The starting design was a 92-residue minibinder modelled against a GIY-YIG domain-containing protein from Candidatus Methanollivieraceae.

Target sequence: MKMGGVYNLILKNEKDKKIEIGSLGEIEFKSGFYTYTGSALGKNGFKRIWRHVENFNLKEKSYKRWWHVDYLKDSMNMIGFFFTKTEERAECILAKEISKHLKGVERFGCSDCNCASHLHYSEDKIQVLETVLNAHDYIRRYFTLSGSYPLYPL

Starting binder sequence: MFALTRASLQILSRRHERGLAFLPPNGGPPVLIELDFERADDDDPDAGPDGYRYRHTVYRPDRRGRLIRASDRRFASRAALVAALIELFERL

A model of the two together, with the target as the first chain:
Amino acid sequence: MKMGGVYNLILKNEKDKKIEIGSLGEIEFKSGFYTYTGSALGKNGFKRIWRHVENFNLKEKSYKRWWHVDYLKDSMNMIGFFFTKTEERAECILAKEISKHLKGVERFGCSDCNCASHLHYSEDKIQVLETVLNAHDYIRRYFTLSGSYPLYPL
Amino acid sequence: MFALTRASLQILSRRHERGLAFLPPNGGPPVLIELDFERADDDDPDAGPDGYRYRHTVYRPDRRGRLIRASDRRFASRAALVAALIELFERL
Repeated sequence: MKMGGVYNLILKNEKDKKIEIGSLGEIEFKSGFYTYTGSALGKNGFKRIWRHVENFNLKEKSYKRWWHVDYLKDSMNMIGFFFTKTEERAECILAKEISKHLKGVERFGCSDCNCASHLHYSEDKIQVLETVLNAHDYIRRYFTLSGSYPLYPL
Repeated sequence: MFALTRASLQILSRRHERGLAFLPPNGGPPVLIELDFERADDDDPDAGPDGYRYRHTVYRPDRRGRLIRASDRRFASRAALVAALIELFERL
């Protein structure tokens, strides 16, 4: 619980390229910056974020691809991540809020939901960071207004 | 030389509900940041004029991989805090 929540990875793609994304097929990715929206509820929260760090930046031996985002690991680098602790199922709400400001890669990361996308793009890394920060503020306000359970003391 | 560990990331979640990391693309040492964007209690000396705390604590690893508090800054507004985060991010 205390380690569970929702997160955004911030990824850098150095050049235009086509990447095979599992069942989505071949997708063209422009150079620039991407943000991936995910969740890791329960006790496995930071293990999932750490697995992403290993895949993108530490070149670990394990290359099994379980999620769409895993197909990006050989082509992009993670330059940051941001997380919010929550017990709520906020992943789709977070992705939807981000889609209001950034163009999404259609159906990316949406195998278990009806969202349009969980991967969004901008050529400007500052726009990505600001959009992510604002969206995480939005979900905090969203669940506070809906009577959400209070998080841990500060 | 710093070796990033899963335990190092746990500092981001101990005290506050939000945190972030910036990861240099060439494998340099990460920047770990605790964020405080919370409504302050009525008598909180750290509260800004709008009643909110705007604070970040930046951690960097030393050569042994131990996280060291590099700075602890308070801001008058959310906009000022976000501007400081942007400045850190631009240096990557």

The binder's first strand paired with the target strand running from I79 to K85. Its first helix lay against target F46, W50, F81 and F83, and its second followed the target helix carrying I126, L129, L133 and D137. All structures and binding effects here are model predictions, not experimental findings. Each mutant was compared with the parent sequence, meaning the best design up to that point.

## Mutant 1

R6W/F22I/F37Y made no appreciable difference to the calculation and was not kept. Binder W6 added target F46 to the arginine's contacts with K47 and W50. Binder I22, however, lost the phenylalanine's packing on target L129, and Y37 only grazed target D137. Gains and losses may have cancelled.

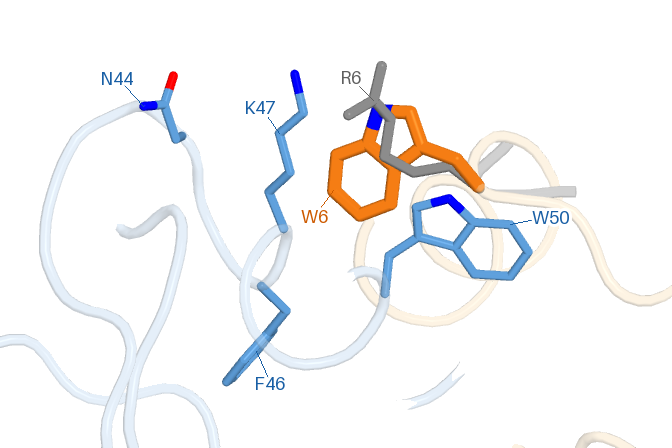
R6W beside target F46, K47 and W50, with the old side chain in gray, the new one in orange and target residues in blue. Dashes in these pictures mark polar contacts in a single prediction; the discussion ignores those that don't recur across predictions.

## Mutant 2

The calculation favored L9F/H16S, which became the parent sequence. Binder F9 kept the leucine's contacts with target F46, W50 and F81 and also reached I49, plausibly filling this aromatic pocket more completely. Binder S16 retained the backbone hydrogen bond to target K85 and added packing on F83. Either substitution could have been responsible.

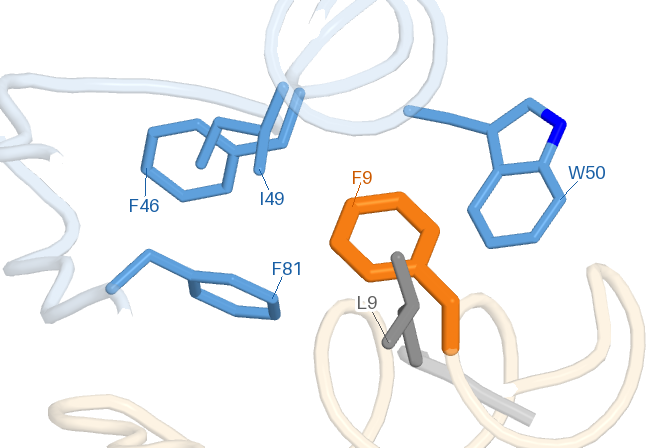
L9F among target F46, I49, W50 and F81.

## Mutant 3

S13L/E90W was disfavored and set aside. Binder L13 added target M3 to the serine's contacts with F46 and F83, while W90 lay on target I126 as the glutamate had. Binder R14 lost a backbone hydrogen bond to target K85, and binder V82 left target L133, suggesting that the extra bulk disturbed the fit nearby.

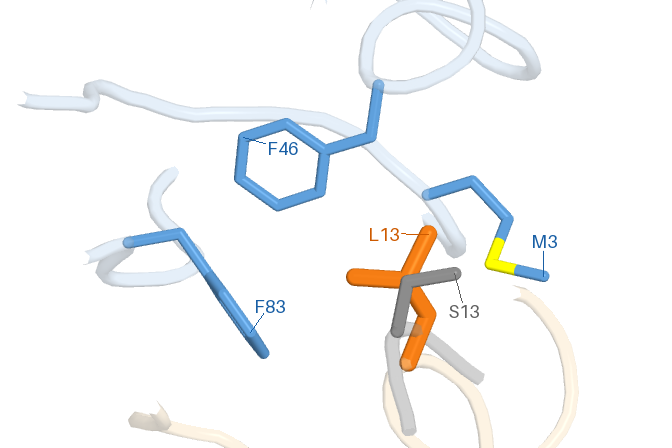
S13L with target M3, F46 and F83.

## Mutant 4

A3F/E17N/R78F was favored by the calculation and carried forward as the parent sequence. Binder F3 rested on target L58, which alanine had scarcely reached. Binder N17 gave up a salt bridge to target K2 and packing on K85 but preserved the backbone pairing with K85. At binder position 78, phenylalanine traded a hydrogen bond to target N134 and a salt bridge to D137 for packing across L133, N134 and D137. Added nonpolar contact may have outweighed the lost polar interactions, though no substitution was isolated.

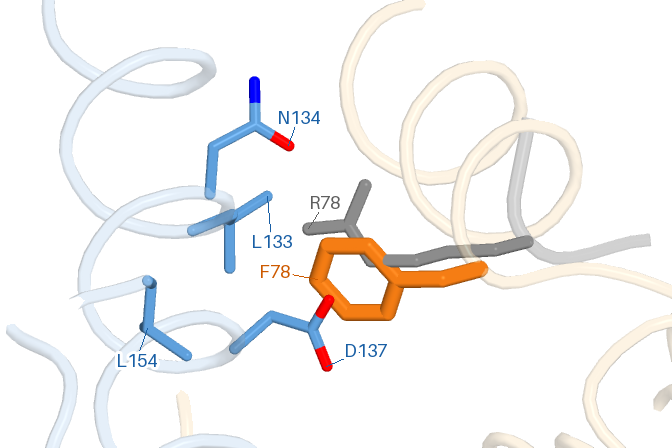
R78F against target L133, N134 and D137.

## Mutant 5

With R18D/P25E/E38D the prediction stayed about level, and the parent sequence stood. Binder D18 replaced a like-charge approach to target R140 with a salt bridge and hydrogen-bonded to T84. Binder E25 paired with target K12 but also approached the negative E14, and D38 made almost no contact. Binder Y54 lost its hydrogen bond to target R140, perhaps offsetting the new pairs.

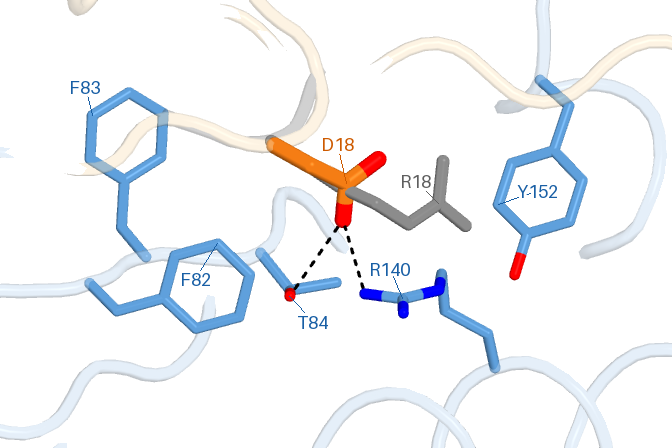
R18D near target F82, T84 and R140.

## Mutant 6

S13A/E38D was neither favored nor disfavored, and was not adopted. Binder A13 lost the serine's packing on target F83 but kept the backbone hydrogen bond to K85, which needs no particular side chain. Binder position 38 remained at the fringe, only brushing target R140.

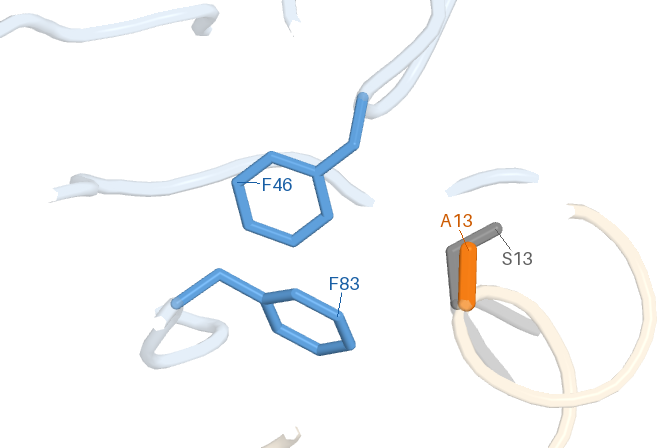
S13A beside target F46 and F83.

## Mutant 7

The calculation strongly disfavored F9A/P25Q/L35I, so it was dropped. Binder A9 still touched target F46 and W50 but no longer reached I49 or F81. Binder Q25 made firmer contact with target I79 than proline had, and I35 stayed on target F82. An underfilled aromatic pocket was the likeliest cause, although several contacts elsewhere also disappeared.

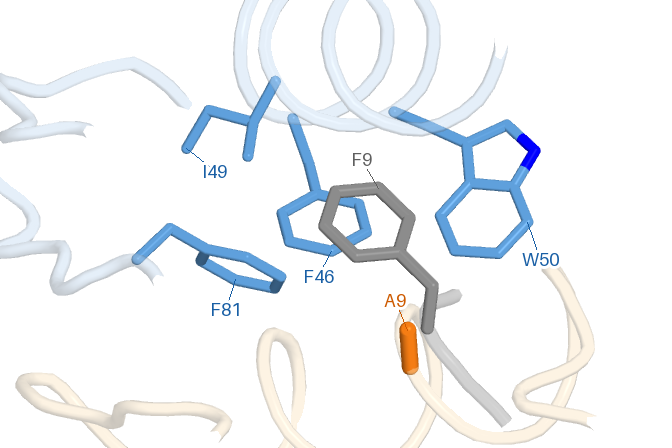
F9A among target F46, I49, W50 and F81.

## Mutant 8

R6K/I11R left the prediction essentially unchanged and did not replace the parent sequence. Binder K6 lay on target W50 as arginine had, without the close approach to the positive K47. Binder position 11 had no lasting target contact before or after, consistent with its tolerating a charge.

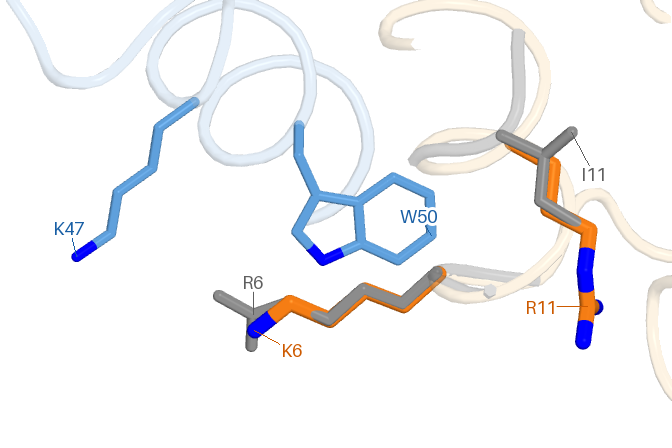
R6K and I11R, shown with target K47 and W50.

## Mutant 9

R6I/L23N/F89Y was disfavored by the calculation and discarded. Binder I6 stayed on target W50. Binder N23 kept the backbone pairing with target I79 but lost the leucine's packing on M78 and I79. Binder Y89 gained target I126 while losing I79 and a backbone hydrogen bond to K125. More polar side chains may have suited the nonpolar patch around target I79 poorly.

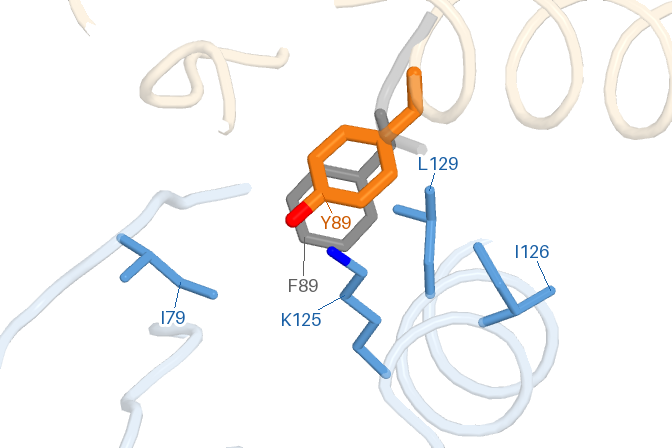
F89Y with target I79, K125, I126 and L129.

## Mutant 10

R6E/A21M/E90Y proved strongly disfavored, and the parent sequence remained. Binder E6 still lay on target W50. Binder M21 added target V53 to the alanine's contact with F81, and Y90 added target K125 to I126. Meanwhile binder F3, L4 and S16 lost their packing on target L58, F81 and F83, respectively. A long side chain in the paired strand may have crowded its neighbors, but the other substitutions could also have contributed.

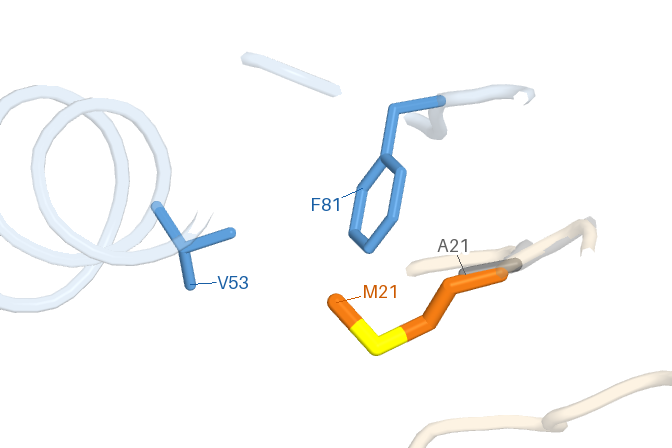
A21M beside target V53 and F81.

## Mutant 11

The calculation was indifferent to F37M/E38D, which was not retained. Binder M37 kept the phenylalanine's contact with target R140, adding a backbone hydrogen bond to it and packing on D137. Binder position 38 stayed clear of the target. The new contacts at this charged edge apparently counted for little.

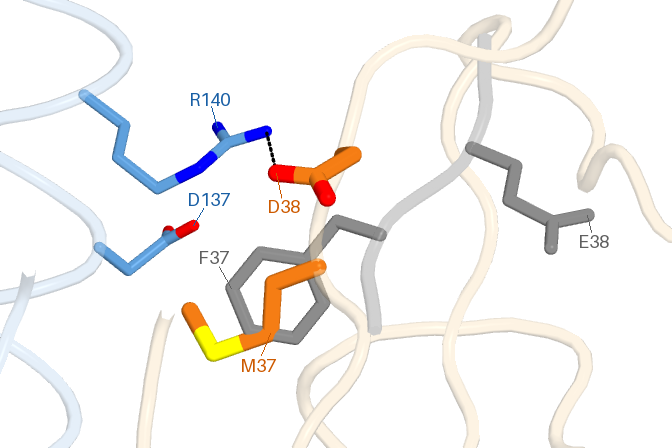
F37M and E38D, shown with target D137 and R140.

## Mutant 12

F3I/R6F/N17Y came out about even with the parent sequence, which was kept. Binder I3 lost the contact with target L58, and F6 took the arginine's place on target W50. Binder Y17 preserved the backbone pairing and added packing on target M3, K85 and Y152. Either these changes balanced, or none mattered much.

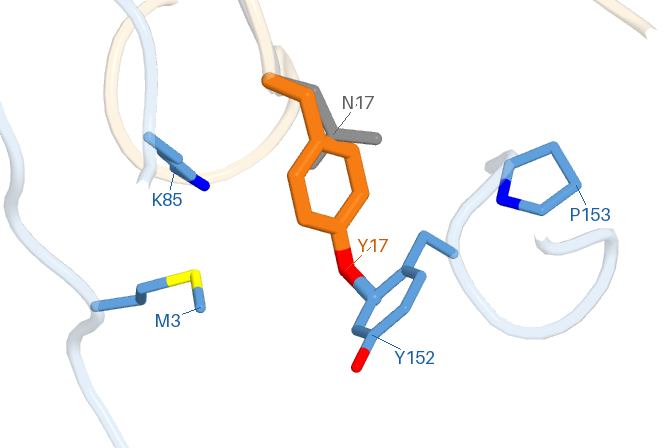
N17Y with target M3, K85 and Y152.

## Mutant 13

F9Q/S16E was heavily disfavored by the calculation and rejected. The model could not place this mutant reliably, so its contacts were unknown. In the parent sequence, binder F9 had filled the target's aromatic pocket and S16 had sat against target F83. A polar amide in the pocket would plausibly be costly, as might a charge beside F83.

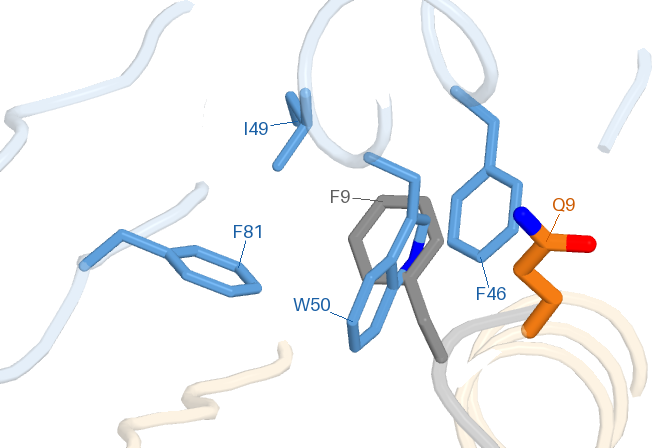
F9Q with target F46, I49, W50 and F81.

## Mutant 14

The calculation disfavored R6Q/L35F, leaving the parent sequence in place. Binder Q6 stayed on target W50, and F35 added target L133 to the leucine's contact with F82. Binder F3 slipped off target L58, but an earlier mutant had lost that contact without a net penalty. The contacts did not clearly explain this result.

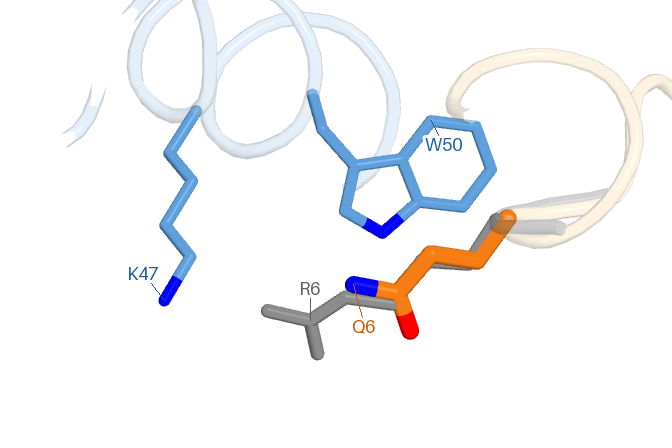
R6Q beside target K47 and W50.

## Mutant 15

D50F/I86H was disfavored and went no further. Binder F50 exchanged a salt bridge with target R141 for packing on Y152. Binder H86 kept the isoleucine's contact with target I126 but lost E130. The broken charge pair or the more polar side chain between the helices could each have accounted for the decline.

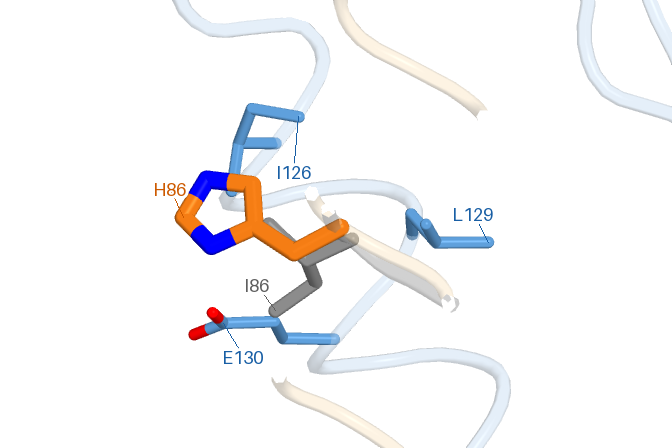
I86H near target I126, L129 and E130.

## Mutant 16

F3M/R15N barely moved the prediction and was not taken up. Binder M3 covered target L58 as phenylalanine had, suggesting that an aromatic ring was unnecessary there. Binder position 15 only skimmed target K85 with either side chain.

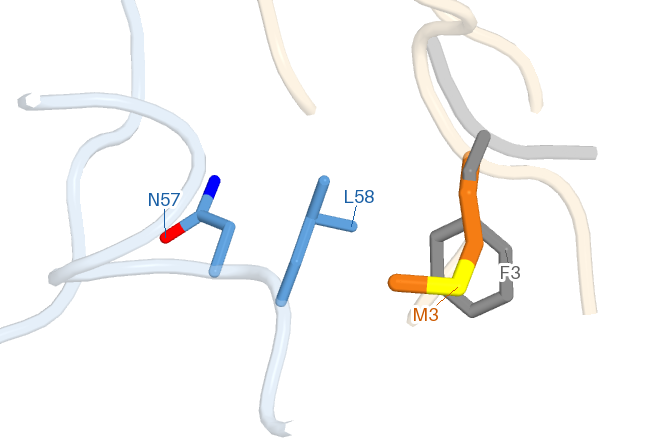
F3M beside target N57 and L58.

## The resulting design

The best design overall was mutant 4, carrying A3F/L9F/H16S/E17N/R78F. The calculation strongly favored it over the starting design and predicted its interface with confidence.

Final binder sequence: MFFLTRASFQILSRRSNRGLAFLPPNGGPPVLIELDFERADDDDPDAGPDGYRYRHTVYRPDRRGRLIRASDRRFASFAALVAALIELFERL

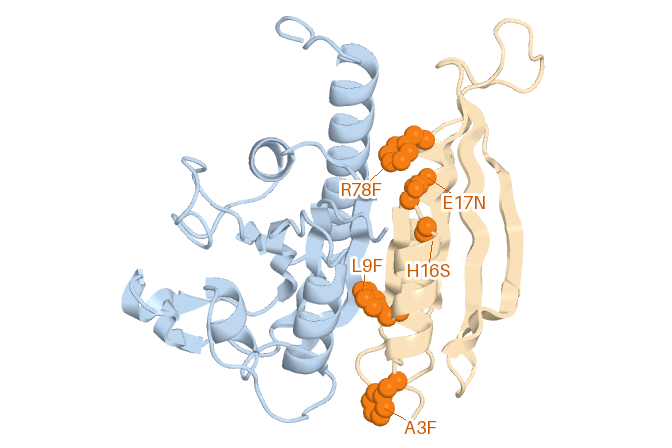
The whole final complex, with the target in pale blue, the binder in pale orange and side chains that differ from the start as orange spheres.

## What the target wants

The predictions favored a binder that paired its backbone with target I79, F81, F83 and K85, through binder positions 23, 21, 19 and 17, and covered the nonpolar surface on both sides. Because substitutions always came in groups, preferences at single positions remain inferences.

The clearest was for a large hydrophobic side chain, preferably phenylalanine, at binder position 9, in the pocket of target F46, I49, W50 and F81. Along the strand, the favored design had a small A21 against target F81 and a nonpolar L23 on target M78 and I79. Its second helix laid hydrophobic F78, V82, L85, I86 and F89 along the target helix from K125 to D137. Small side chains suited binder positions 13 and 16 near target F83, and binder D50 supplied a negative partner for target R141.

The predictions argued against shrinking binder position 9 or making it polar, and less firmly against bulk at 13, 21 and 90 or more polar residues at 23, 86 and 89. Binder positions 3, 11, 15, 37 and 38 appeared tolerant of the changes tried. Extra contacts or charge pairs around the edge did not reliably improve predicted binding.